Designing a minibinder for the YEATS domain of the AF-9 homolog

The starting design is a 91-residue minibinder that lays its first strand alongside a strand of the target, the YEATS domain of the Schizosaccharomyces pombe protein AF-9 homolog. All structures and binding outcomes here are computed predictions, with no assay behind them.

Target sequence: RVSKCQISRPILVGNDAKPLTKEEKEKAPTDHTHTWRIFVEGVDGEDISKWVRKVVFKLHDTYNNPTRTIESPPFEVIETGWGEFDIMVRIFFAPEAHEKALTFYHHLKLHPYGPRMEEMKASGGLVESVQYEEIVFNEPFEYTYKLLSQN

Starting binder: GAFHRHYEAEFDPRTGILRIKVTDVDAEGNRVSVEYKLSLEEVRRLDEEAREGIAEIGRDEPFDLDALPLEPGRRVFRLLRRIVRELRRQQ

Computed backbone of the complex, before any changes:
Amino acid sequence: RVSKCQISRPILVGNDAKPLTKEEKEKAPTDHTHTWRIFVEGVDGEDISKWVRKVVFKLHDTYNNPTRTIESPPFEVIETGWGEFDIMVRIFFAPEAHEKALTFYHHLKLHPYGPRMEEMKASGGLVESVQYEEIVFNEPFEYTYKLLSQN
Amino acid sequence: GAFHRHYEAEFDPRTGILRIKVTDVDAEGNRVSVEYKLSLEEVRRLDEEAREGIAEIGRDEPFDLDALPLEPGRRVFRLLRRIVRELRRQQ
Repeated sequence: RVSKCQISRPILVGNDAKPLTKEEKEKAPTDHTHTWRIFVEGVDGEDISKWVRKVVFKLHDTYNNPTRTIESPPFEVIETGWGEFDIMVRIFFAPEAHEKALTFYHHLKLHPYGPRMEEMKASGGLVESVQYEEIVFNEPFEYTYKLLSQN
Repeated sequence: GAFHRHYEAEFDPRTGILRIKVTDVDAEGNRVSVEYKLSLEEVRRLDEEAREGIAEIGRDEPFDLDALPLEPGRRVFRLLRRIVRELRRQQ
């Protein structure tokens, strides 16, 4: 470990969603109303796959295979549904980093509400819910230090 | 070890006070939060001091009062991170 050292990287954790089109409704389960995408991304075009090994998304138990493991970018899951629920998002690092996985809980947003409600309704129901997070590596092993400090 | 940090802010136009809450969460889910209360004058000064050490090409835009109320987004995140880093550096 590199003592008295912190390196950090920003990420986005979030979802977007929109109502299904007529064509999409014909192909979706009858009670589904929206398509949505949960994701983990870098900020300003940064490629996080250099230090993120995989992301696990745990969906509501009503989905088939609700634990979704994404091992390469884009770190995302695209689904359809009708209800809002919390998605567990777990980020795993390279084994050489010797860092424990970090867990985020994201509330899936499908419906326009809040200060921008009328804007979202006017845009055909497109919604976004995005959190900015900073991953902090406190006293990282030399592997992580070299990987992030030289890029 | 690795942990994640997020920033929240609320601005009260009646008092002119920006409240910044910084929350750190470790791999076990343990949470630690710290709150800062700053006037807009303090925010502007800290932003200026924080930006003095940044290369001109990579320098963020100065804090813009017309961006109030603060909505979550990239500019607000970068501002809050920059302000908190400078506060902690000066302590």

Binder G1, F3 and R5 pair through their backbones with target N138, V136 and E134. The binder's third helix rests nearby, with F77 against target P10 and Y132, and arginines forming salt bridges to target D44 and E134. Below, residues belong to the binder unless marked as the target's.

What does G1M/H4Y do to the first strand? G1 pairs with target N138, while H4 touches target L102 and F104 and hydrogen-bonds to target T103 and E133. The mutant is predicted to bind more tightly and becomes the current lead. M1 keeps the backbone pairing, and Y4 lies against target F104 and E133. The larger ring may cover this patch better, though either swap could be responsible.

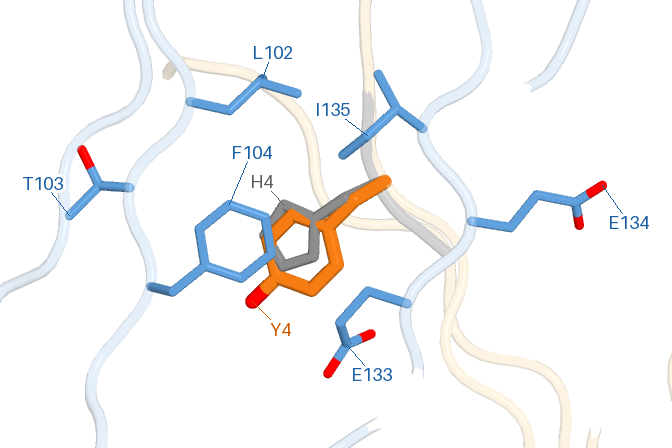
H4Y, with the old side chain gray, the new one orange, and target residues including F104 and E133 blue. Throughout, dashed lines are the polar contacts of just the one model drawn; the text counts only contacts that most of the models share.

How does A2F/Y7R/E28Y fare? A2 nestles against target F93, E99 and F137, Y7 hydrogen-bonds to target E134, and loop residue E28 forms a salt bridge with target K100. This is expected to be a far weaker binder and is dropped. F2 reaches target K100 through L102, R7 pairs with target E134, and Y28 offers target K100 only a hydrogen bond. Crowding at position 2 and the lost charge pair are plausible causes.

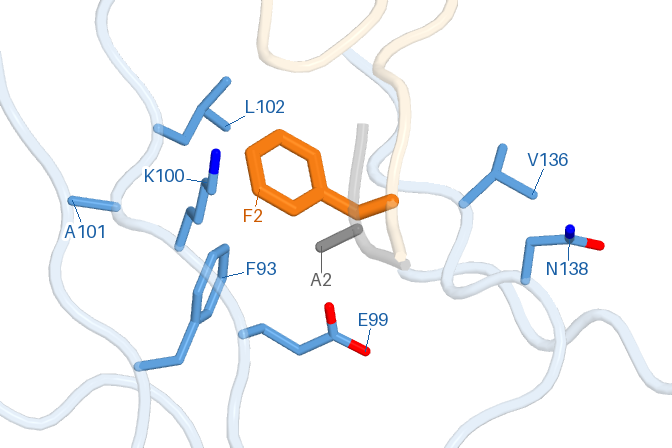
A2F among target residues including F93, E99, K100 and L102.

What happens with D26F/R74L/R78M? D26 in the second strand grazes target L102, and both helix arginines form salt bridges with target D44. Predicted binding is about the same, so the current lead stays. L74 still leans on target V43 and Y132, while F26 and M78 make no lasting contact. Those salt bridges seem dispensable, although a new one between E71 and target R116 may compensate.

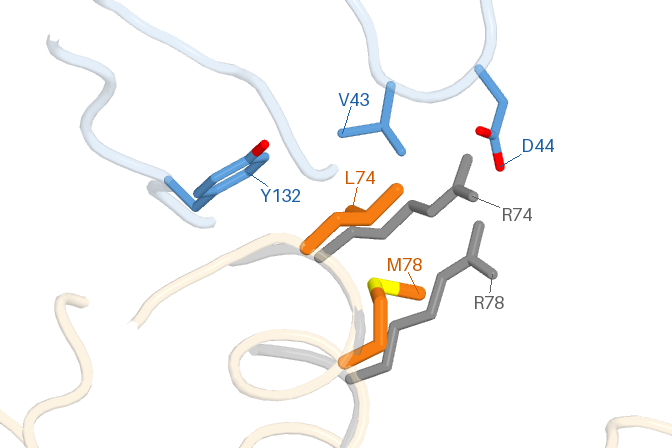
R74L/R78M beside target V43, D44 and Y132.

Does R19Y/D24E/D66S make a difference? R19 and D24 sit in the second strand and D66 in a loop, none in regular contact with the target. The combination is computed to be favorable and is carried forward. The new residues stay off the target too, but R5 gains a salt bridge to target E134 and Y4 reaches target L102, while R74 loses its bridge to target D44. Any benefit is presumably indirect.

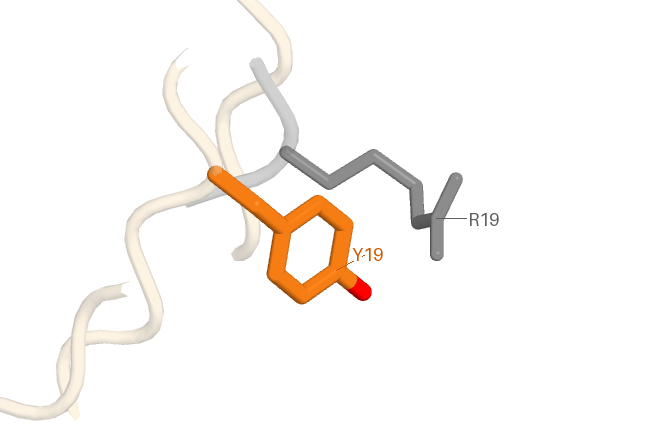
R19Y, with no target residue close enough to draw.

What about V34R/S39G in the third strand? Neither original residue holds a contact with the target. The pair is predicted to destabilize the complex and is set aside. The replacements also stay clear, but L65 and A67 let go of target Y132 and P115. Glycine may loosen the strand, though the contacts do not establish a cause.

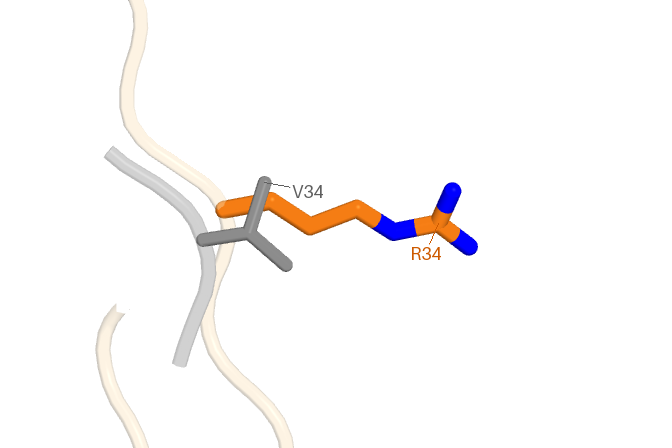
V34R, with no target residue within drawing range.

Where does R5K/E61A lead? Besides its backbone pairing, R5 hydrogen-bonds to target Q6 and forms a salt bridge with target E134; loop residue E61 is off the interface. The mutant is predicted to bind more weakly and is not kept. K5 retains the pairing but loses both side-chain bonds, and L65, A67 and P69 lose loop contacts. Either swap might account for the decline.

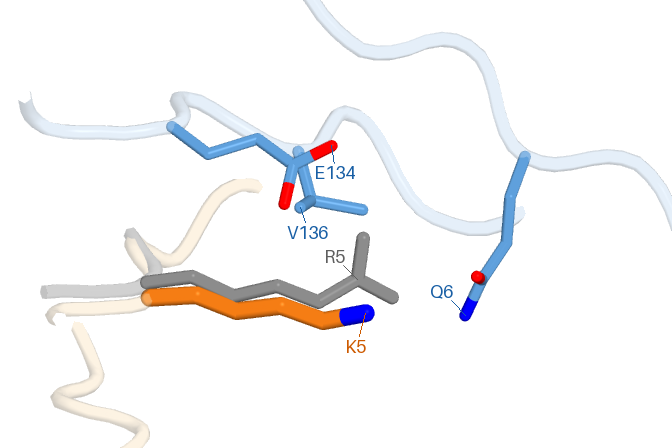
R5K beside target Q6, E134 and V136.

How does the complex respond to H6R/G73A/F77L/R81Y? H6 hydrogen-bonds to target E133. In the helix, G73 brushes target Y132, F77 spans target P10, V43, Y132 and E133, and R81 bonds to target S8 and E134. The set is computed to be strongly unfavorable and is discarded. R6 gains a salt bridge to target E133, but L77 reaches only target Y132, Y81 hardly meets the target, and A73 has no stable contact. The helix's reduced footing is a likely reason.

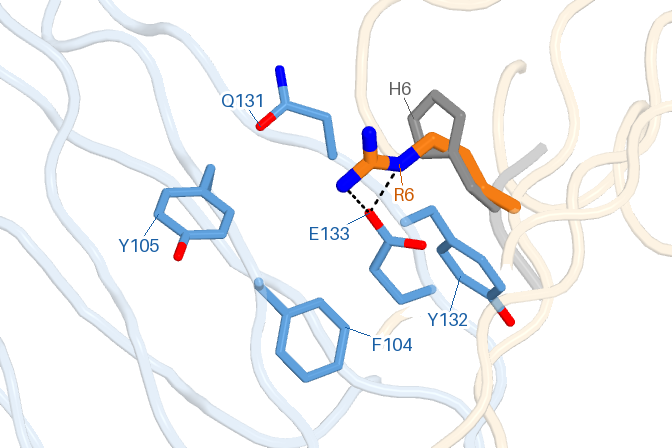
H6R near target residues including Q131, Y132 and E133.

What comes of M1N/Y7N/D26I/F77M? M1 and Y7 pair with the backbone of target N138 and Y132, Y7 also bonds to target E134, D26 skims target L102, and F77 covers the patch around target V43. Computed binding is essentially unchanged, and the current lead stands. Both asparagines preserve the pairing, I26 sits clear, and M77 meets target V43, Y132 and E134. Flexible methionine may replace much of the ring's nonpolar contact.

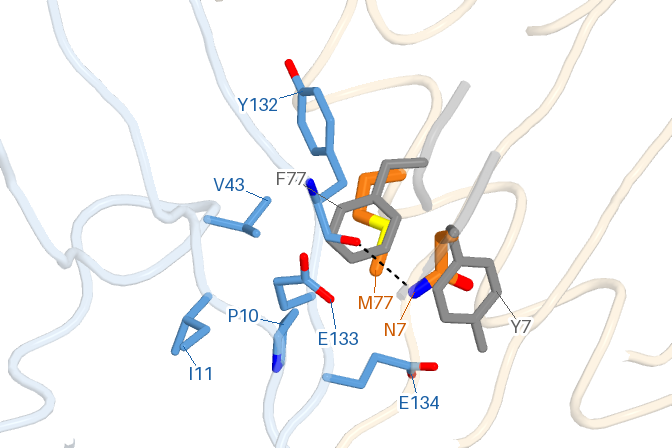
F77M/Y7N with target residues including P10, V43, Y132 and E134.

What if M1G/Y4H/D60E restores the original first strand and alters a loop? M1 pairs with target N138, Y4 rests on target L102, F104, E133 and I135, and D60 is off the interface. The result is expected to be a weaker binder and is left behind. G1 keeps the pairing and E60 stays clear, while H4 hydrogen-bonds to target E133 but misses target I135. This supports M1 and Y4 as a pair, although D60E clouds the comparison.

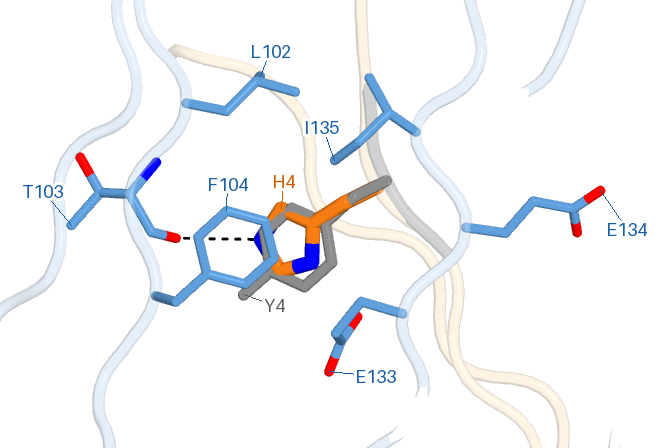
Y4H with target residues including L102, F104, E133 and I135.

How does H6R/Y36F/L65A/A67E compare? H6 meets target Q131 and E133, Y36 in the third strand has no regular partner on the target, and loop residues L65 and A67 touch target Y132 and P115. These swaps are predicted to destabilize the complex, so none is retained. R6 forms a salt bridge with target E133 and F36 stays clear, but both loop contacts vanish. Losing that nonpolar contact may outweigh the new charge pair.

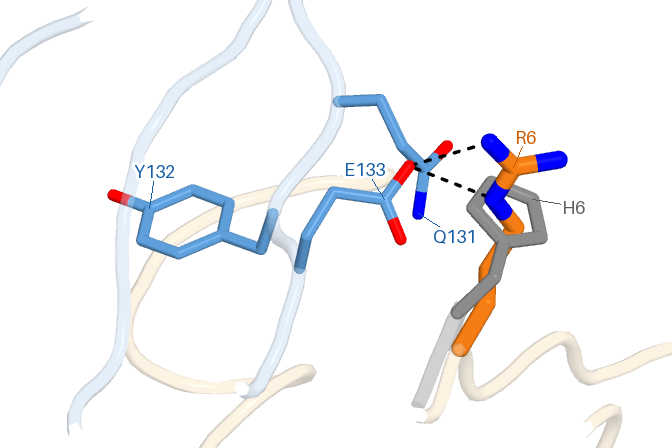
H6R beside target Q131, Y132 and E133.

What is the effect of K37E/E61A/D64I? K37 in the third strand and loop residues E61 and D64 all lack lasting target contacts. The mutant is computed to be unfavorable and is dropped. Its new residues lack them too, but L70 moves onto target P115 and R116 as L65 and A67 lose their hold. A rearranged loop may be responsible.

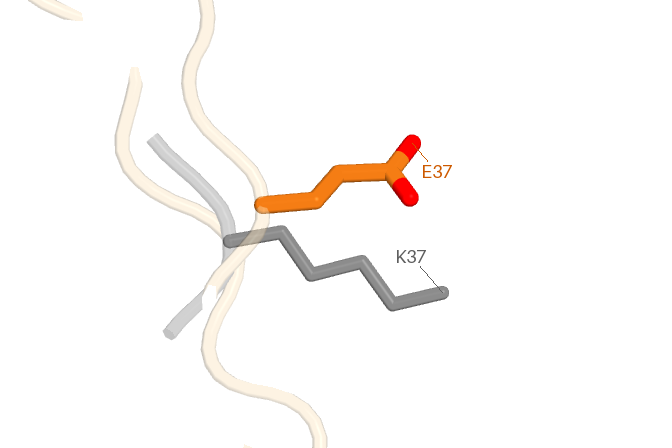
K37E, with no target residue near enough to show.

And F3Y/Y4R/G73A/R81Y? F3 lies against target V136 and N138, Y4 covers the patch around target F104, G73 grazes target Y132, and R81 bonds to target S8 and E134. This mutant is predicted to bind more weakly, leaving the current lead in place. Y3 adds a hydrogen bond to target Q6, and A73 meets target Y132. R4 pairs with target E133 but gives up target L102 and I135, while Y81 touches target P10 and E134 without polar bonds. Reduced nonpolar coverage at position 4 may contribute.

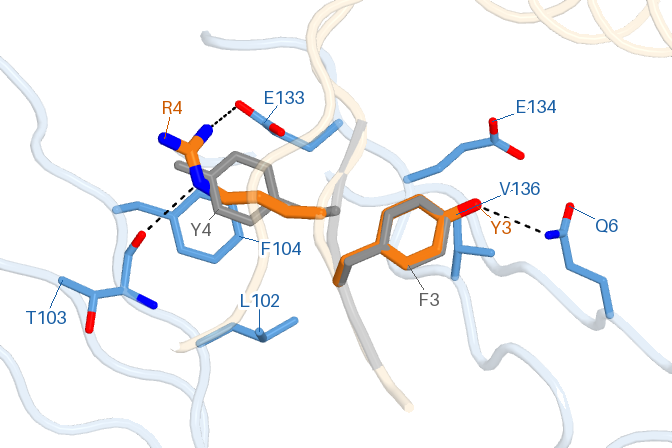
Y4R/F3Y with target residues including Q6, F104, E133 and V136.

What follows from R5K/D64I/L79Y/R81L? R5 and R81 both form salt bridges with target E134, and hydrogen-bond to target Q6 and S8 respectively; D64 and helix residue L79 are off the interface. The set is predicted to stabilize the complex and becomes the current lead. Those side-chain bonds disappear, but K5 keeps its backbone pairing and L81 rests on target P10 and E134. I64 and Y79 stay clear. Leucine may suit the proline surface, yet the contacts do not explain the gain. R5K and D64I each also appeared in a losing mutant, so neither is clearly helpful alone.

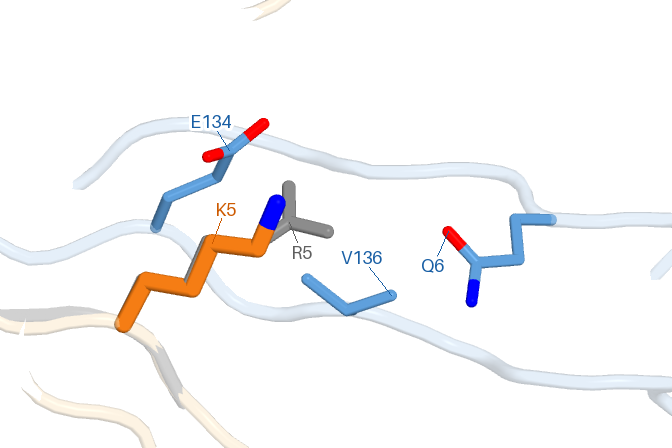
R5K with target Q6, E134 and V136.

What does M1N/A2N/F3V/H6N do to the first strand? M1 touches target R1, A2 target F93, E99 and F137, F3 target V136 and N138, and H6 target Q131 and E133. This is expected to be a much weaker binder and is not adopted. Backbone pairing survives at N1 and V3, but N2 loses target F93, V3 no longer rests on target N138, and N6 loses target Q131. A27 and E28 also release target K100. A polar group in the snug site at position 2 and smaller side chains at 3 and 6 may all contribute.

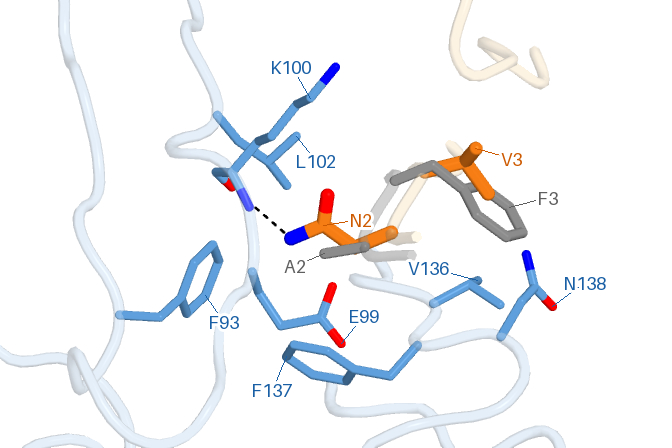
A2N/F3V with target residues including F93, E99, V136 and F137.

The best design overall carries G1M/H4Y, R19Y/D24E/D66S and R5K/D64I/L79Y/R81L. It is predicted to bind far more tightly than the start, and its interface is modelled with confidence.

Final binder: MAFYKHYEAEFDPRTGILYIKVTEVDAEGNRVSVEYKLSLEEVRRLDEEAREGIAEIGRDEPFILSALPLEPGRRVFRYLLRIVRELRRQQ

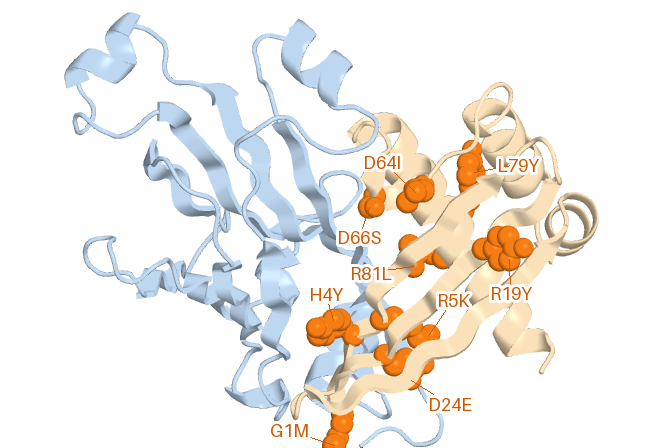
The final complex, with the target pale blue, the binder pale orange, and side chains that differ from the start as orange spheres.

What does this target want from a binder? The predictions favor a strand whose positions 1, 3, 5 and 7 pair with the backbone of target N138, V136, E134 and Y132. Along it they favor a small alanine at 2, an aromatic ring at 3, tyrosine at 4 over target L102, F104 and I135, and histidine at 6 beside target E133. In the helix, they favor a broad nonpolar side chain at 77, phenylalanine or perhaps methionine, and accept leucine at 81 against target P10. Glutamate at 28 facing target K100 and nonpolar loop residues at 65 and 67 round out the preferred interface.

The predictions argue against bulky or polar residues at 2, arginine at 4 or 6, leucine at 77, tyrosine at 81, and changes that lift the loop off target Y132 and P115. Extra salt bridges are no reliable route to tighter predicted binding, and swaps away from the interface can matter in either direction. Because every mutant combines several swaps, these preferences for single positions remain inferences.